Q: The target is a KH domain-containing protein from Halobacteria, possibly just one domain of it, and the binder is a 67-residue minibinder.

Target: MTKEPIEVLDDLANQVADEFEAYRQPDEFKDVSLVIENSDEERPTLIVHVDREDAESLADRIEEFLREHGARTERERHSATDVRVLATVD

Starting design: GYYIRVLERSEDGRRRLVVIRDDVEYRVTARGNILYVNRPPAPVTPELLRAIRAALRRPDEDEFYYQ

Backbone model:
Amino acid sequence: MTKEPIEVLDDLANQVADEFEAYRQPDEFKDVSLVIENSDEERPTLIVHVDREDAESLADRIEEFLREHGARTERERHSATDVRVLATVD
Amino acid sequence: GYYIRVLERSEDGRRRLVVIRDDVEYRVTARGNILYVNRPPAPVTPELLRAIRAALRRPDEDEFYYQ
């Protein structure tokens, strides 16, 4: 397989958007955002911003989904309602 | 507040933006539901993301000022 990491993360981001669409509608999850950060010096990172009550529970499910699809994940917890899931691939 | 300006709209639906807050400039490309932020000079916050998405839902405007 010859996909570049950023192409893999783009596919993963779309899969997360589809899998967790129910948490983004009908305004209930407007604070779930998908961001790909790119750099010349480091591998690109998919960041899923979760800003809601029970952010940790949703983050658990998102991390599990990403890991099942081959990503390594880390979590940055800024508050009980502001969690970021970071995903990278080789 | 935030200043957002659409610099370019591509035929495939991508939009290139500059976003400025407190003299900090972010370079953002939007494609579908995904934002691509190149070498962000400061953390990308939920408020910044909401401002960007609000701007992107107004396709007839190129400049946006948000509190």
């Amino acid at each position: 397989m010859t996909k570049e990491p950023i192409e893999v993360l783009d596919d993963l981001a779309n899969q997360v958007a589809d899998e967790f669409e129910a948490y983004r509608q009908p305004d209930e999850f407007k604070d779930v955002s998908l961001v790909i950060e790119n750099s010349d010096e480091e591998r690109p990172t998919l960041i899923v911003h979760v800003d809601r009550e029970d952010a940790e529970s949703l983050a658990d499910r998102i991390e599990e989904f990403l890991r099942e699809h081959g990503a390594r994940t880390e979590r940055e917890r800024h508050s009980a309602t502001d969690v970021r899931v970071l995903a990278t691939v080789d | 507040g935030y200043y957002i300006r659409v610099l370019e709209r591509s035929e495939d639906g991508r939009r290139r933006l500059v976003v400025i807050r407190d003299d900090v400039e972010y370079r953002v490309t939007a494609r579908g539901n995904i934002l691509y932020v190149n070498r962000p000079p400061a953390p990308v916050t939920p408020e910044l993301l909401r401002a960007i998405r609000a701007a992107l839902r107004r396709p007839d405007e190129d400049e946006f000022y948000y509190q």

How does the binder sit?

A: The structures and binding effects here may be plausible, but they are computed, not measured. The binder's fourth strand pairs with a target strand, making backbone hydrogen bonds to Leu34, Ile36 and Asn38. From the binder's helix, Leu49 rests on target Val35 and His49, and Arg50 forms a salt bridge with target Asp51.

Q: What do V37I and P40L do to the starting design?

A: Binder Val37 pairs with the backbone of target Ile36 and Asn38, and Pro40 leans on target Glu37. The variant ranks far lower, with no reliable binding mode. Extra bulk or a looser loop might disturb the pairing.

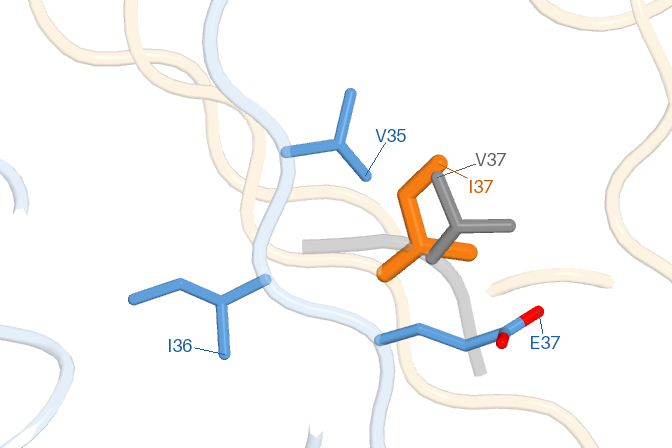
V37I beside target Val35, Ile36 and Glu37, with the old side chain gray, the new one orange and target residues blue. Only one of the repeated predictions is pictured each time, with dashes for its possible hydrogen bonds; the text follows the consensus of the predictions, so the two can differ.

Q: And Y36S with V37A?

A: Next to Val37, binder Tyr36 hydrogen-bonds to target Asp10 and covers target Ile36. Predicted binding is greatly reduced, and the binder has no settled position. Serine and alanine bury less surface and favor strands less, which may explain it.

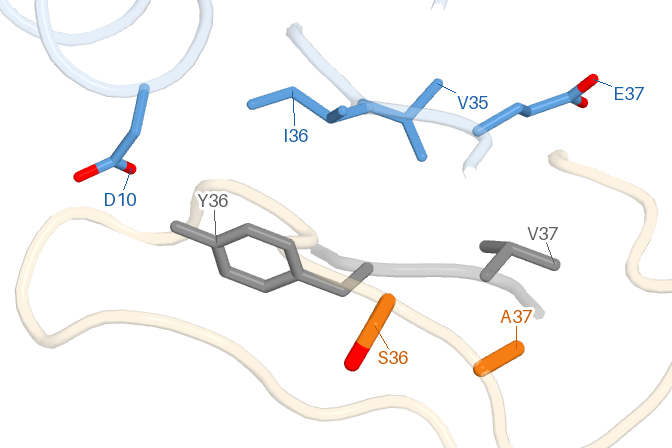
Y36S and V37A near target Asp10, Val35 and Ile36.

Q: What about L35Q with V37I?

A: Both sites are in the pairing strand, where Leu35 bonds to the backbone of target Leu34 and Ile36. The calculation strongly disfavors the pair and yields no trustworthy complex. Either a polar residue at 35 or the recurring isoleucine could be responsible.

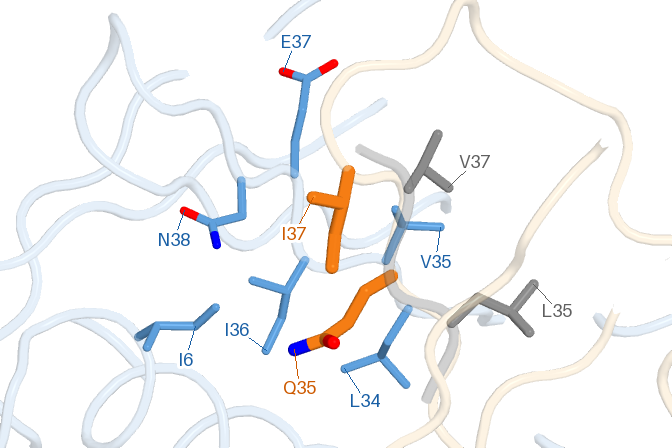
L35Q and V37I along target Leu34 through Asn38.

Q: How do R39N and R53F fare?

A: Binder Arg39, in a loop, forms a salt bridge with target Asp40, while helical Arg53 only grazes target Ser33. The variant ranks higher and becomes the parent sequence. Asn39 hydrogen-bonds to the backbone of target Asp40, and Phe53 lies against target Phe29 and Ser33. Aromatic packing plausibly contributes, though neither mutation is isolated.

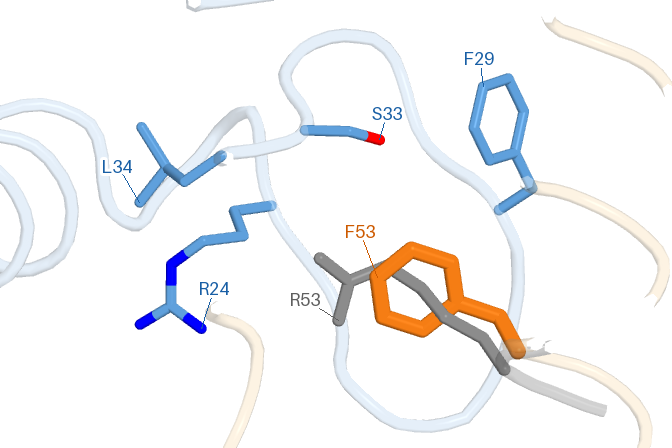
R53F near target Phe29 and Ser33.

Q: What happens on adding Y36L, N38D and P46L?

A: Binder Tyr36 contacts target Asp10 and Ile36, Asn38 brushes target Asn38, and Pro46 skims target Asp82 and Arg84. Together these are expected to help, and all are carried forward. Leu36 still covers target Ile36, Asp38 hydrogen-bonds to target Asn38, and Leu46 reaches target Phe29. Binder Arg31 also gains a bond to target Asn14. The gains apparently outweigh losing the tyrosine's hydrogen bond.

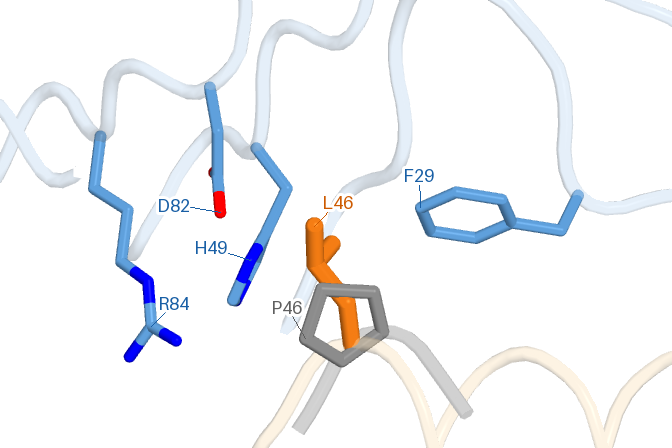
P46L among target Phe29, His49, Asp82 and Arg84.

Q: Do L35Y and E61A change anything?

A: Binder Leu35 sits against target Val35, and Glu61 has no lasting target contact. Predicted binding is essentially unchanged, so the parent sequence stays. Tyr35 reproduces leucine's contacts, and Ala61 is likewise uninvolved.

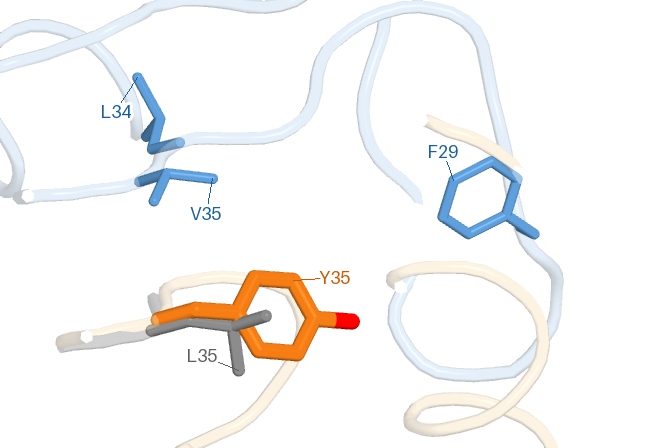
L35Y beside target Leu34 and Val35.

Q: What about D38N and N39H?

A: Binder Asp38 bonds to target Asn38, and Asn39 to both the backbone and side chain of target Asp40. This variant ranks worse. Position 38 keeps its bond, but His39 loses the one to Asp40's backbone, so asparagine may fit this loop better.

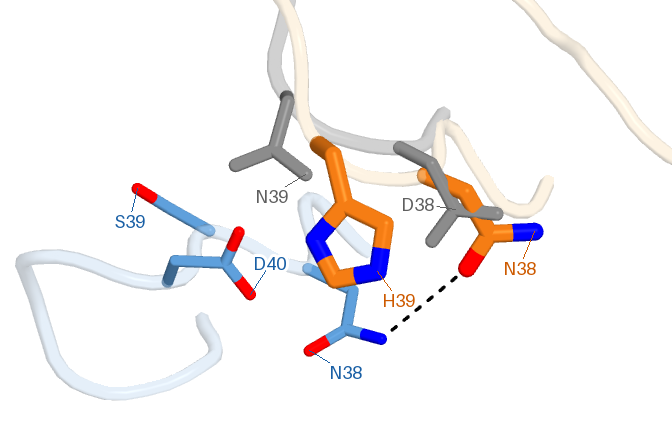
D38N and N39H facing target Asn38, Ser39 and Asp40.

Q: And R15I with L46Y?

A: Binder Arg15, on the second strand, forms a salt bridge with target Asp27, and Leu46 touches target Phe29. The pair is expected to hurt badly. Ile15 makes no stable contact, Tyr46 meets target His49, and binder Arg50 and Phe53 lose target Asp51 and Phe29, respectively. The large ring may displace the helix.

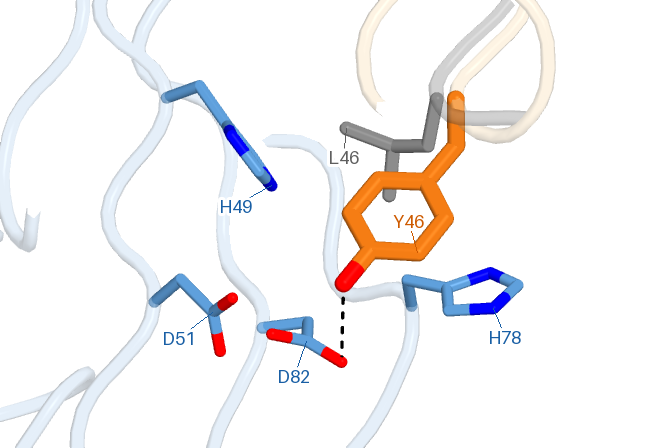
L46Y near target His49, Asp51 and Asp82, with the old binder overlaid on the new pose.

Q: How does the calculation treat L36Q and L49K?

A: Binder Leu36 covers target Ile36, and Leu49 contacts target Phe29, Val35 and His49. The variant ranks about level and is not kept. Gln36 retains its packing, while Lys49 gives up Phe29 but hydrogen-bonds to target Ser33 and His49. Long polar side chains seem able to stand in here.

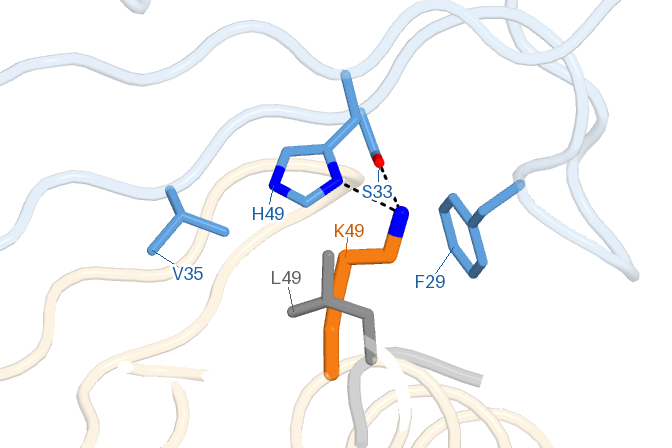
L49K among target Phe29, Ser33, Val35 and His49.

Q: What do R50F and F53W do?

A: Binder Arg50 touches target Phe29 and bridges to Asp51, while Phe53 lies across target Asp27, Glu28 and Phe29. Predicted binding is reduced. Phe50 hardly reaches the target, Trp53 keeps only Phe29, and binder Leu46 and Leu49 lose that ring. The missing salt bridge and added bulk are both plausible causes.

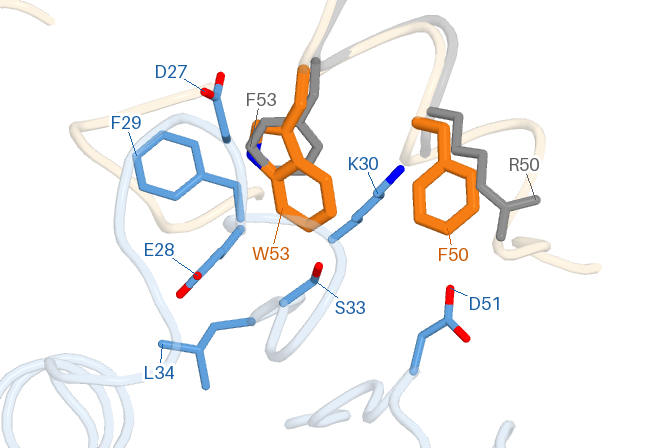
R50F and F53W near target Phe29, Lys30 and Asp51.

Q: And V37K with F53V?

A: These replace the binder's strand-pairing valine and its ring on target Phe29. The variant ranks far worse, with no dependable placement. A charge in the paired strand, reduced helix packing, or both could account for that.

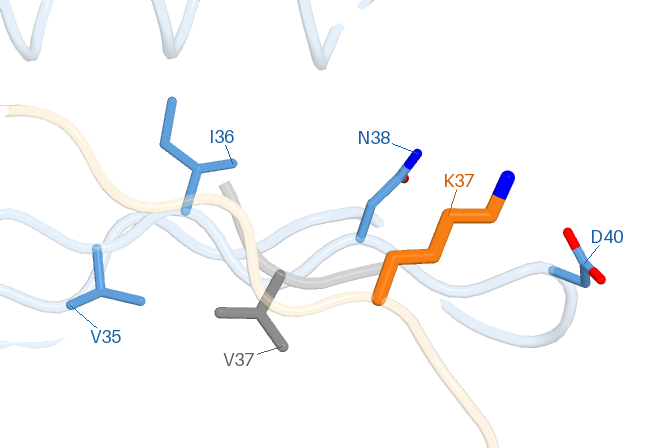
V37K near target Val35, Ile36 and Asn38, with the variant overlaid on the earlier design's pose.

Q: What about V24R with L35Y?

A: Binder Val24, on the third strand, has no regular target contact, and Leu35 rests on target Val35. The calculation favors this variant, making it the parent sequence. Arg24 stays uninvolved and Tyr35 keeps leucine's contacts, while binder Asn33 gains backbone pairing with target Leu34, and Val44 reaches target Val35. Since L35Y with E61A was neutral, Arg24 may act indirectly, but its contacts offer no explanation.

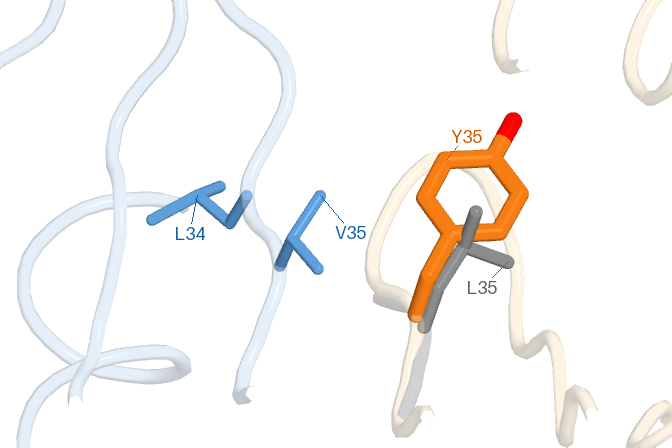
L35Y against target Leu34 and Val35.

Q: How do Y35M and L49V compare?

A: Binder Tyr35 and Leu49 both touch target Val35, and Leu49 also meets target Phe29 and His49. The result ranks lower. Met35 preserves the contacts, but Val49 only skims its neighbors, suggesting that it is too short.

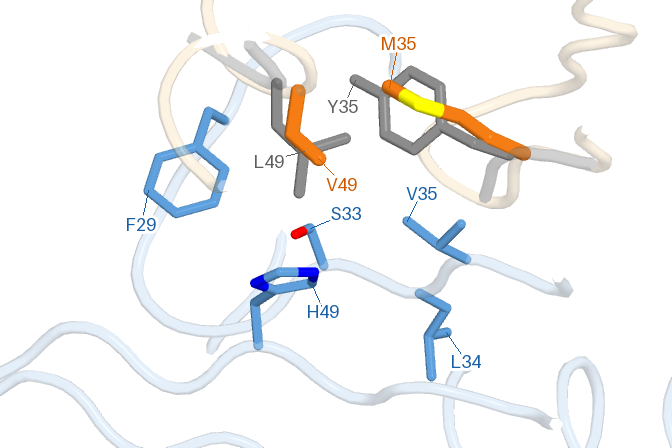
Y35M and L49V near target Phe29, Val35 and His49.

Q: And R15V with L46G?

A: In this parent sequence, binder Arg15 has no persistent target contact, and Leu46 touches target Phe29 and Asp51. Predicted binding is improved, and both mutations are carried forward. Val15 remains uninvolved, Gly46 makes only glancing contacts, and binder Ile34 regains target Asn14. These contacts explain little, though less bulk at 46 may let the helix settle.

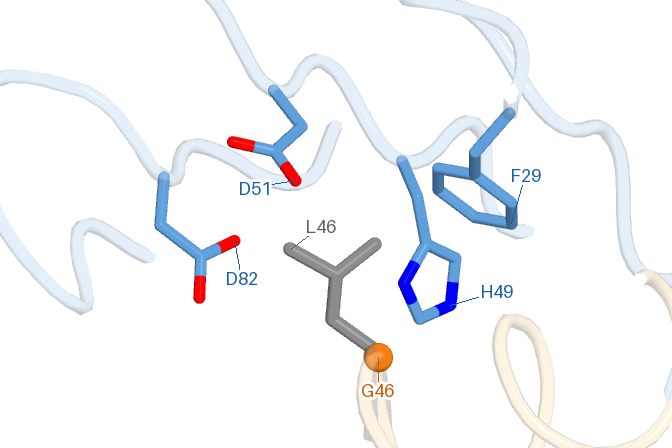
L46G near target Phe29, His49 and Asp51.

Q: What do R31M and V37M do?

A: Binder Arg31 hydrogen-bonds to target Asn14, and Val37 pairs with target Ile36 and Asn38. They are expected to hurt. Met37 keeps the pairing and adds contact with target Val35, but Met31 cannot replace arginine's bond, and binder Val44 loses one to target Glu37. Those losses may be the cost.

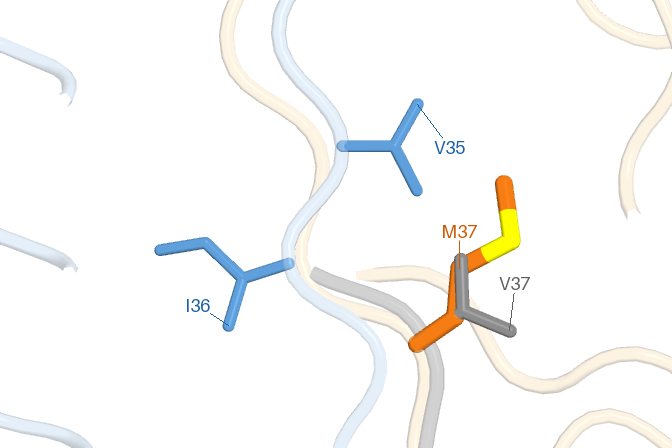
V37M beside target Val35 and Ile36.

Q: What about D38E, N39R and F53Y?

A: Binder Asp38 and Asn39 bond to target Asn38 and Asp40, and Phe53 covers target Glu28 and Phe29. The ranking hardly moves, so the parent sequence stands. Glu38 keeps its bond, Arg39 trades hydrogen bonds to Asp40 for packing, and Tyr53 also reaches target Lys30. Gains and losses may cancel.

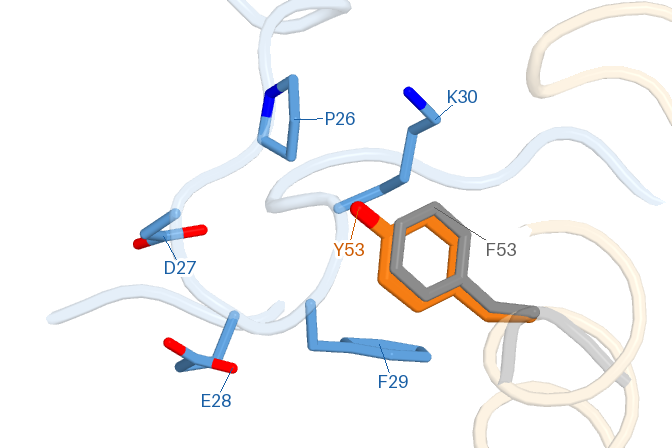
F53Y near target Glu28, Phe29 and Lys30.

Q: And N33S, R50M and F53Y?

A: Binder Asn33 bonds to the backbone of target Val32 and Leu34, Arg50 bridges to target Asp51, and Phe53 rests on target Phe29. This combination is heavily disfavored by the calculation. Ser33 switches to target Arg24, Met50 loses the salt bridge, and Tyr53 leaves Phe29 for the backbone of target Pro26. As tyrosine was tolerated before, the other mutations are the likelier causes.

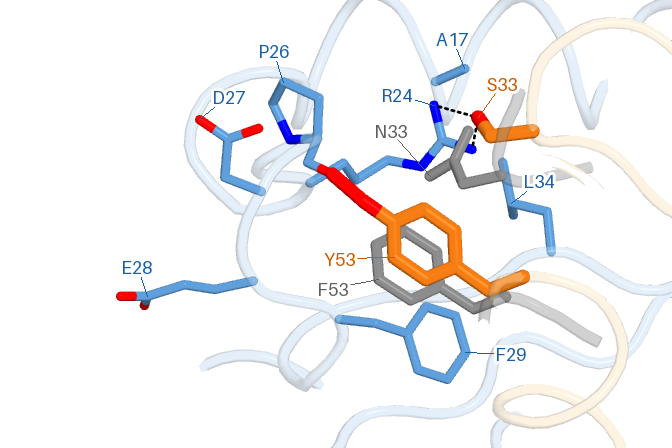
N33S and F53Y near target Arg24, Pro26, Phe29 and Leu34.

Q: Which design is best overall?

A: The one carrying R15V, V24R, L35Y, Y36L, N38D, R39N, P46G and R53F. It ranks far higher than the start, with a confidently predicted interface.

Final design: GYYIRVLERSEDGRVRLVVIRDDREYRVTARGNIYLVDNPPAPVTGELLRAIFAALRRPDEDEFYYQ

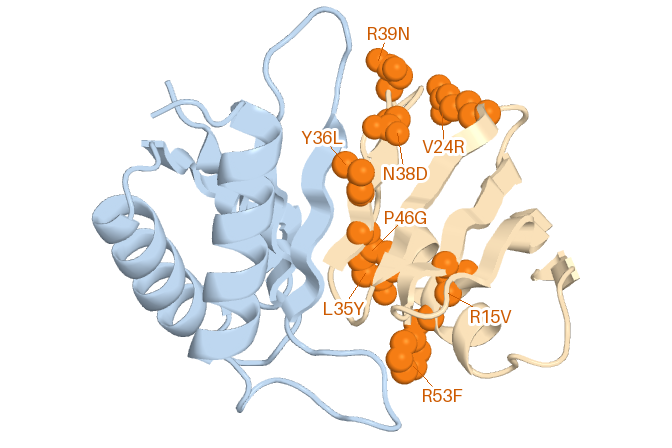
The final complex, with the target pale blue, the binder pale orange and side chains changed from the start as orange spheres.

Q: What does this target want from a binder?

A: The predictions favor backbone pairing with target Leu34, Ile36 and Asn38 through binder positions 33, 35, 37 and 39. Along that stretch they favor Asn33, nonpolar Ile34, tyrosine or leucine at 35, leucine or glutamine at 36, Val37, an acidic residue at 38, and Asn39 bonding to target Asp40. Nearby, Arg31 supplies a hydrogen bond to target Asn14.

On the binder's helix, they favor a long side chain at 49 over target Val35 and His49, Arg50 opposite target Asp51, and Phe53 on target Phe29. Glycine suffices at 46.

They argue against replacing Val37, Arg50 or Arg31, shortening the side chain at 49, or placing a large ring at 46. Because the mutations came in groups, each of these preferences remains an inference.